Scientist: A methionine stands out on a helix of this target, a LysR substrate-binding domain-containing protein from Pseudomonadota.

The target sequence is: MSRGPSASLSRALCRAAEGAGTQVEIVTADATDWTSATFVGARHHIRLIAPASVALDSWLALLPMADIVVPGHVVAEISLVRSQAASHLPVEIGLSALTLAA

The starting minibinder, 78 residues long, is: SIMTMFRRIFEAGSKKIEKLRKAGIAEGVSDEELMEKLGRKVFTVAFLGASEKEIDEIVEQFMKYAKPAMAEKKARKN

Backbone model:
């Protein structure tokens, strides 16, 4: 088995950002196995950076409801926090996601 | 406007809920509870720095819009 859907999720996030009129860089992407009585999946922690923009703001706000497609999996949950050290510096984004094998 | 924002959030949330239901996820949680939780996540990101009380108030107003809209949508499918 490969490392699960982590690379696919990262690619899907980058494509979604481009579709929204911005771009993101994946700084780190980690995943840990997650299991419940009903589901097998992974919890992801992804750190991204992006230039500050209105497009980024809009995309990030709706991301918890976004239909992010990762083949063979369902992205059940996305949450994130963002921070920016100064207005001219990149926005830093800490994203958590739960994917379930489907 | 705030109402335009609520409509967009409701539409996106409805699609997300449908996807979760088709996958068998979130059994035992009502559509209203799911919509409230999803909306809260959106508002928390959109209103960076808002207090918990401010977010609770926005979620309350959103749900005043969303509950009737969900009921109307359900009635049309039946």
């Amino acid at each position: 088995m490969s490392r699960g859907p982590s690379a696919s999720l990262s690619r899907a996030l980058c494509r979604a950002a481009e579709g929204a009129g911005t771009q993101v860089e994946i700084v780190t992407a980690d995943a840990t196995d997650w299991t419940s009585a009903t589901f097998v999946g992974a919890r992801h922690h992804i750190r991204l950076i992006a230039p500050a923009s209105v497009a980024l703001d809009s995309w990030l706000a709706l991301l918890p409801m976004a239909d992010i497609v990762v083949p063979g999996h369902v992205v059940a949950e996305i949450s994130l926090v963002r921070s920016q050290a100064a207005s001219h510096l990149p926005v830093e984004i800490g994203l958590s996601a739960l994917t379930l094998a489907a | 406007s705030i109402m335009t924002m609520f409509r967009r959030i409701f539409e996106a949330g409805s699609k997300k809920i449908e996807k979760l239901r088709k996958a068998g996820i979130a059994e035992g949680v009502s559509d209203e509870e799911l919509m409230e939780k999803l909306g809260r996540k959106v508002f928390t990101v959109a209103f960076l720095g808002a207090s918990e009380k401010e977010i609770d108030e926005i979620v309350e107003q959103f749900m005043k819009y969303a509950k009737p809209a969900m009921a109307e949508k359900k009635a049309r499918k039946n």

How do they meet?

Colleague: Two binder helices gather around that residue, the target's Met65, and reach onto neighbouring strands. All structures and outcomes here come from comparing computed models, not from measurement.

Scientist: The binder's loop residue Leu48 only grazes target Arg82. Is Leu48Phe worth pursuing for binding?

Colleague: Yes, it is predicted to bind far better and becomes the running best. The phenylalanine rests against that arginine, probably because a flat aromatic ring suits its broad, positively charged end.

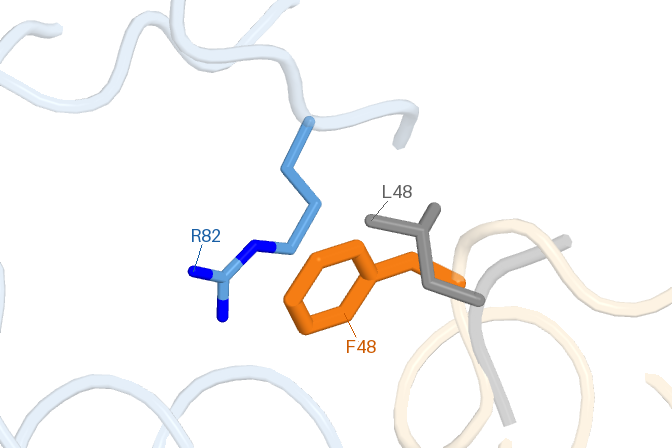
Leu48Phe beside target Arg82, with the old side chain gray, the new one orange and target residues blue. The close-ups each come from a single predicted structure, whose polar contacts are dashed; the text follows the consensus of the predictions, so the two can differ.

Scientist: The binder's Gly13, in helix 1, brushes target Met65, while its loop residue Ile25 nestles among target Phe39, Val74, Ala76 and Leu100. Could Gly13Leu with Ile25Leu give a tighter hold?

Colleague: No, the predicted hold is far looser, so both are dropped. No reliable pose emerges. The hydrophobic cluster may prefer isoleucine's shape, but either mutation could be responsible.

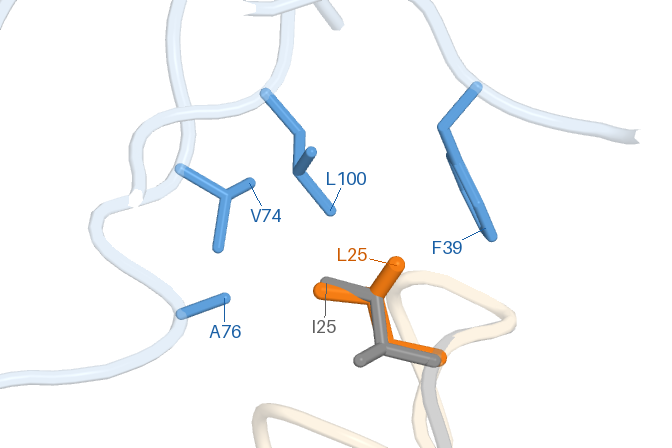
Ile25Leu laid onto the earlier pose, with target Phe39, Val74, Ala76 and Leu100.

Scientist: In binder helix 1, Lys16 hydrogen-bonds to the backbone of target Val75, and Leu20 lies against target Ala76. Would Lys16Ile with Leu20Asn make binding worse or better?

Colleague: Far worse, by prediction. The binder sits differently, with the isoleucine against target Phe39 and the asparagine just reaching target Thr38. Losing both the hydrogen bond and the leucine's packing may release the helix from its strand.

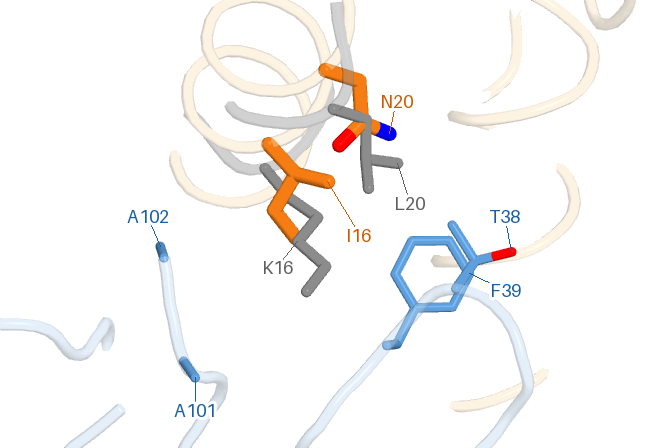
Lys16Ile and Leu20Asn near target Thr38 and Phe39, with the old binder laid onto the new pose.

Scientist: Ile9, in binder helix 1, leans on target Met65. Is the Ile9Tyr mutant worth pursuing?

Colleague: Not for binding, which is predicted to be about unchanged, so isoleucine stays. Tyrosine meets target Leu62 as well as Met65. However, binder Val42 trades target Leu62 for Pro64, and binder Lys41 loses target Ser79, so gains and losses may cancel.

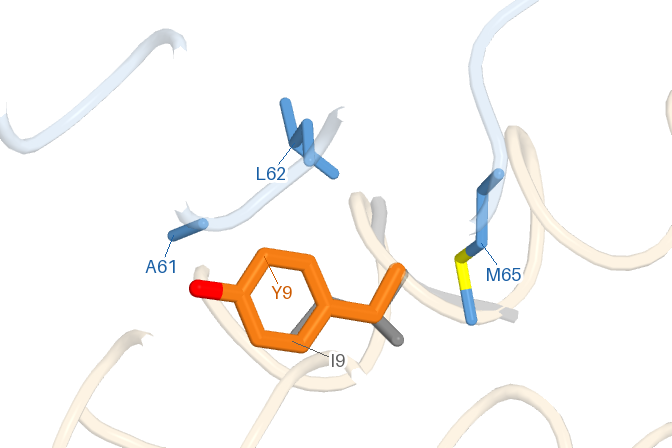
Ile9Tyr with target Ala61, Leu62 and Met65.

Scientist: In binder helix 2, Val42 sits against target Ala61, Leu62 and Met65, while the binder's loop residue Ala50 has no lasting contact. Could Val42Ser with Ala50Lys tighten the hold?

Colleague: Yes, the modelled hold is tighter, and both join the running best. Serine hydrogen-bonds to the backbone of target Ala61, while the lysine finds no steady partner. A small hydroxyl satisfying a backbone group is a plausible explanation, though the pairing leaves the credit uncertain.

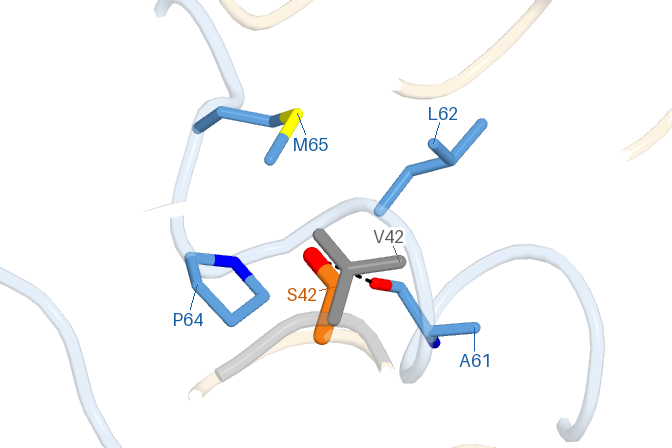
Val42Ser with target Ala61, Leu62, Pro64 and Met65.

Scientist: Arg8, in binder helix 1, skims target Leu62. Would Arg8Glu make binding worse or better?

Colleague: Neither, in the predictions, so arginine remains. Glutamate skims the same leucine, suggesting that this position is too peripheral for its charge to matter much.

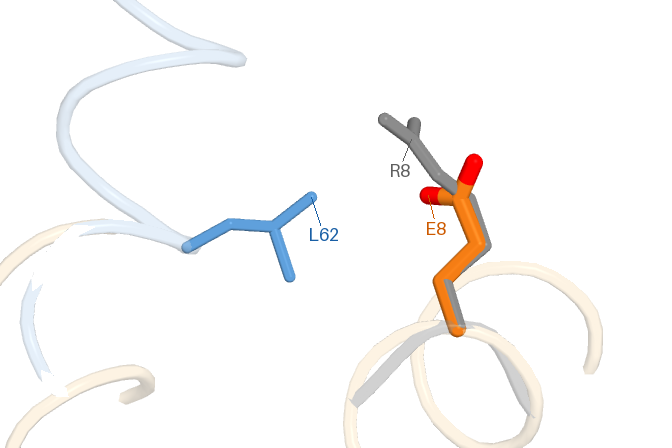
Arg8Glu beside target Leu62.

Scientist: Binder Lys16 touches target Met65 and bonds to Val75. In binder helix 2, Leu38 also meets that methionine, and Lys41 lies along target Pro64 and Ser79, forming a salt bridge with Glu77. Is combining Lys16Glu, Leu38Val and Lys41Glu worthwhile?

Colleague: No, predicted binding is far worse, with no dependable placement. Glutamate cannot donate lysine's hydrogen bond, and at binder position 41 it probably repels target Glu77. The shorter valine may also lose packing.

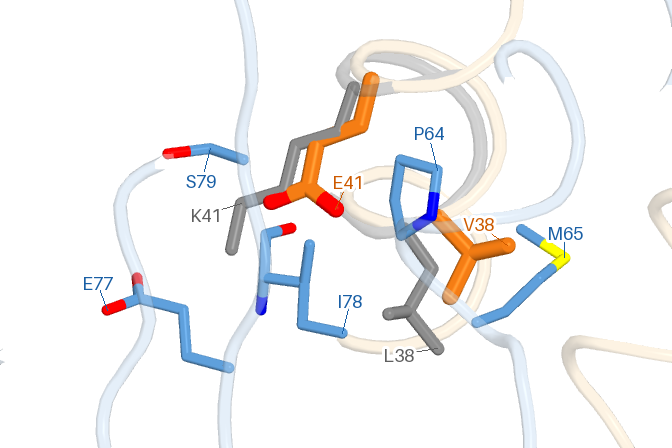
Lys41Glu and Leu38Val laid onto the earlier pose, near target Pro64, Met65 and Glu77.

Scientist: Binder Gly13 and Gly39, one on each helix, scarcely reach target Met65, and binder Phe43 in helix 2 has no steady contact. Could Gly13Ile, Gly39Ala and Phe43Leu strengthen the hold?

Colleague: Yes, a tighter hold is predicted, and all three enter the running best. Only the isoleucine makes steady contact, against target Met65. Binder Ser42 gains contact with that methionine as binder Ile9 loses it, and binder Lys19 settles against target Asp67. Filling space beside the methionine may help, as may replacing flexible glycines in helices, but no mutation is isolated.

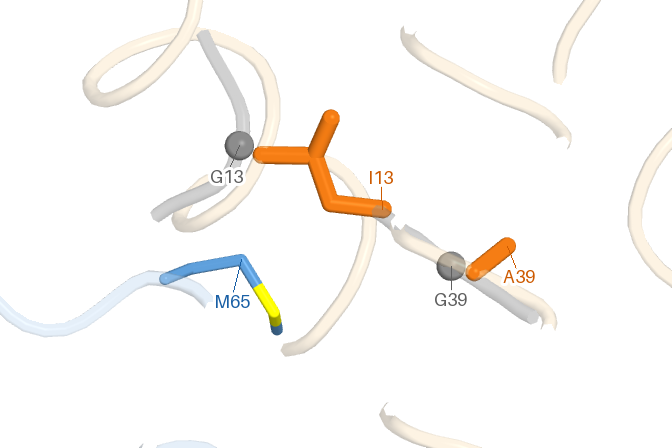
Gly13Ile and Gly39Ala around target Met65.

Scientist: Binder Ile25 occupies its hydrophobic cluster, binder Val45 in helix 2 fits against target Leu60, Ala61 and Leu80, and binder Phe48 covers target Arg82. Would Ile25Glu, Val45Phe and Phe48Ser make binding worse or better?

Colleague: Far worse, as computed, and the mutant has no convincing pose. Charge in a greasy patch, extra bulk in a snug space and loss of the aromatic contact could each contribute.

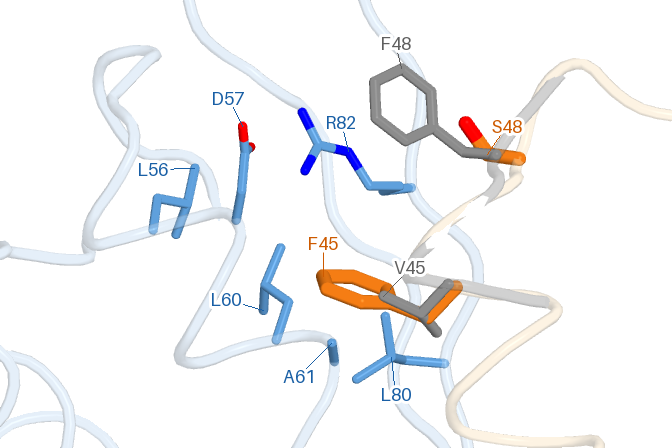
Val45Phe and Phe48Ser laid onto the earlier pose, near target Leu60, Ala61, Leu80 and Arg82.

Scientist: In the binder's loop, Gly24 grazes target Phe39 next to the well-packed Ile25, while binder Lys41 meets target Pro64 and Glu77. Is a mutant with Gly24Asp, Ile25Ser and Lys41Arg worth pursuing?

Colleague: No, it is expected to bind far worse, and its position is uncertain. Arginine preserves the positive charge, so I suspect the more polar loop, although arginine's different shape could matter too.

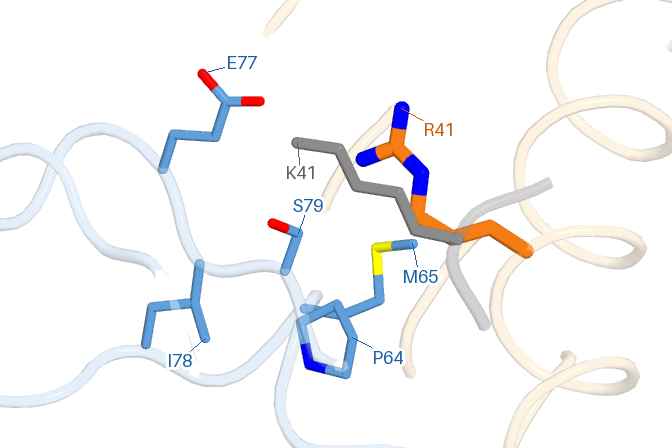
Lys41Arg with target Pro64, Glu77 and Ser79.

Scientist: Binder Ala12 and Lys16, in helix 1, both touch target Met65, the lysine also bonding to target Val75, and binder Ile25 fills its cluster. Could Ala12Phe, Lys16Val and Ile25Trp grip more tightly?

Colleague: No, the predicted grip is far looser, without a trustworthy pose. The large rings may crowd surfaces that are already filled, and valine's side chain cannot make the hydrogen bond.

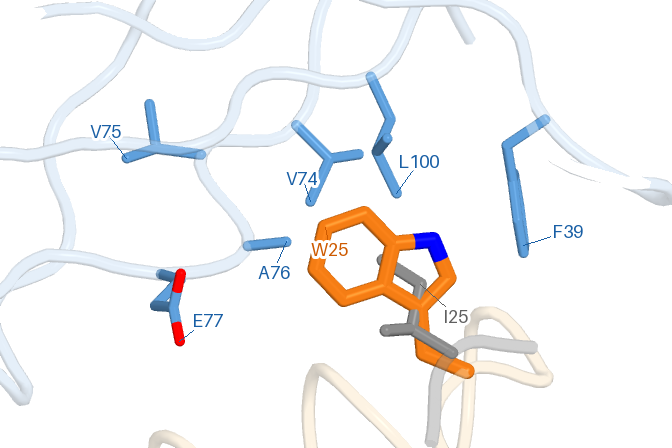
Ile25Trp laid onto the earlier pose, among target Phe39, Val74, Ala76 and Leu100.

Scientist: Binder Lys16 has those same partners, binder Leu20 rests on target Ala76, and Ala46 in binder helix 2 brushes target Ala61. Would Lys16Val, Leu20Trp and Ala46Phe worsen or improve binding?

Colleague: They are predicted to worsen it greatly. With no settled pose, contacts cannot explain why, but a lost hydrogen bond and added bulk are again candidates.

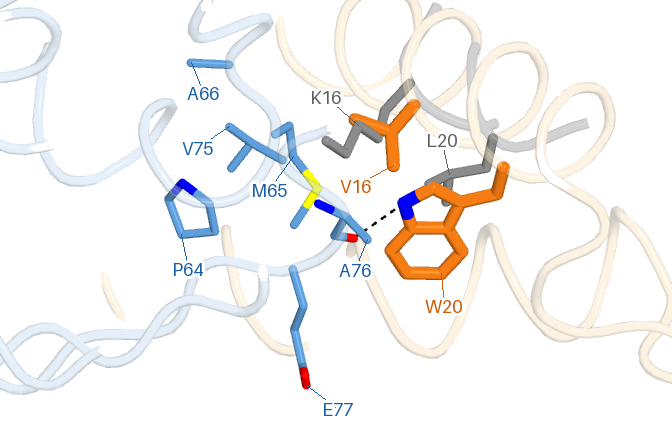
Lys16Val and Leu20Trp near target Met65, Val75 and Ala76.

Scientist: Lys19, in binder helix 1, lies against target Asp67 and forms a salt bridge with it. Is Lys19Tyr worth taking further?

Colleague: Not for binding, which is modelled as about the same, so lysine stays. Tyrosine instead meets target Val74, as does binder Ala23. That new packing may compensate for the missing salt bridge.

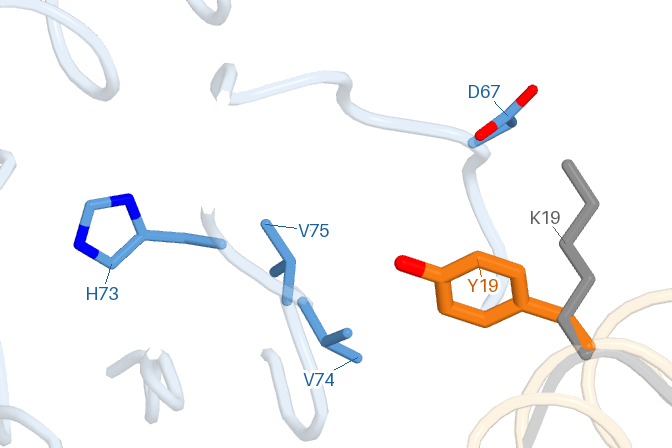
Lys19Tyr with target Asp67 and Val74.

Scientist: Binder Val45 still contacts target Leu60, Ala61 and Leu80. Could Val45Phe alone give a tighter hold?

Colleague: No, the computed hold is far looser, and no clear docking remains. This mutation is enough by itself, probably because the ring is too large for the space between the target's helix and strand.

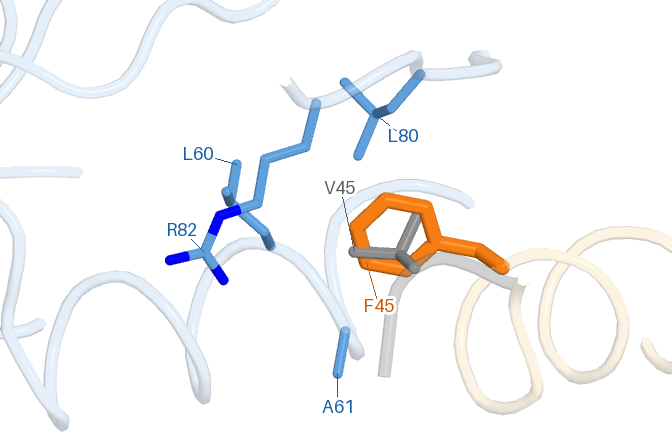
Val45Phe with target Leu60, Ala61, Leu80 and Arg82.

Scientist: Binder Lys41 runs along target Pro64 and pairs with Glu77. Would Lys41Asp make binding worse or better?

Colleague: Far worse, according to the prediction, which cannot place the binder reliably. Aspartate likely replaces attraction to target Glu77 with repulsion, and offers less side chain to lay against the proline.

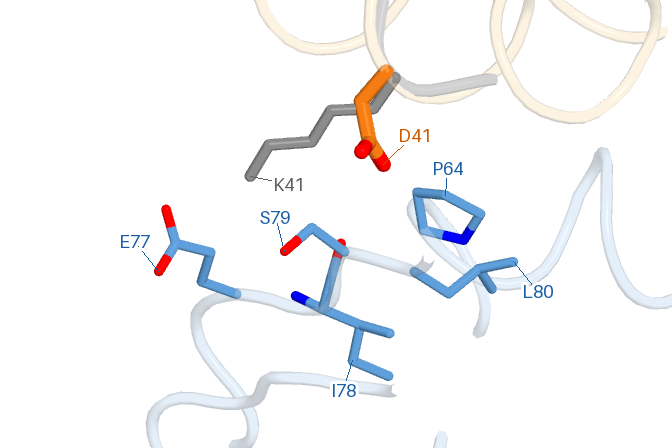
Lys41Asp laid onto the earlier pose, near target Pro64 and Glu77.

Scientist: Binder Lys16 and Ser42 both touch target Met65 and bond to the target backbone, at Val75 and Ala61 respectively, while binder Ile25 sits in its cluster. Is combining Lys16Arg, Ile25Val and Ser42Leu worth pursuing?

Colleague: No, predicted binding is far worse, with no credible pose, so the running best stands. Leucine removes the bonding hydroxyl, and even the conservative changes may disturb a close fit, but their effects cannot be separated.

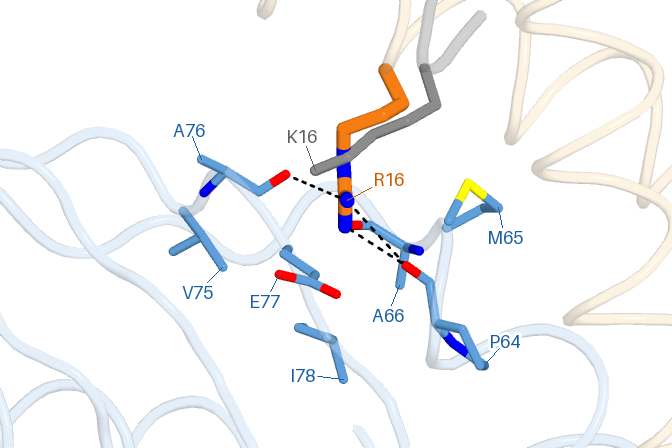
Lys16Arg near target Met65, Val75 and Glu77.

Scientist: Which design is best overall?

Colleague: The one carrying Gly13Ile, Gly39Ala, Val42Ser, Phe43Leu, Leu48Phe and Ala50Lys. It is predicted to bind far better than the start, with a confidently modelled interface.

Its sequence is: SIMTMFRRIFEAISKKIEKLRKAGIAEGVSDEELMEKLARKSLTVAFFGKSEKEIDEIVEQFMKYAKPAMAEKKARKN

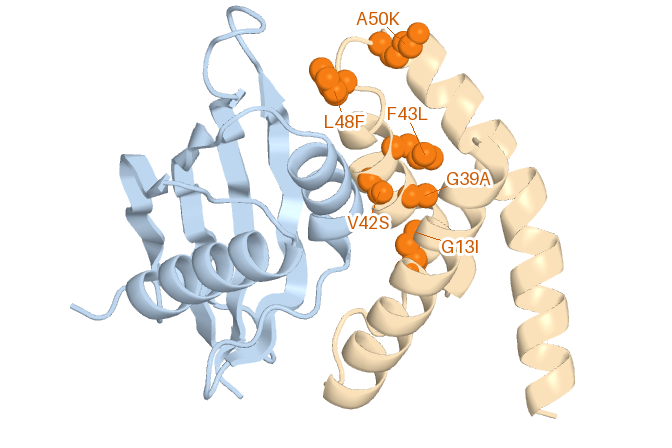
The whole final complex, with the target pale blue, the binder pale orange and side chains that differ from the start as orange spheres.

Scientist: So what does this target want from a binder?

Colleague: The predictions favor surrounding target Met65 with hydrophobic side chains, here the binder's Ala12, Ile13 and Leu38, with binder Lys16 and Ser42 hydrogen-bonding to the nearby backbone. They also favor binder Leu20 on target Ala76 and binder Ile25 in the cluster around target Phe39, although all these preferences rest on combined mutations.

The clearest single-mutation lessons for the binder are an aromatic ring at 48 against target Arg82, a compact hydrophobic residue at 45, and lysine at 41 facing target Glu77. Binder positions 8, 9 and 19 tolerate the changes tried. The predictions argue against an acid at 41 or a large ring at 45 and, less directly, against replacing the binder's Lys16 or Ile25.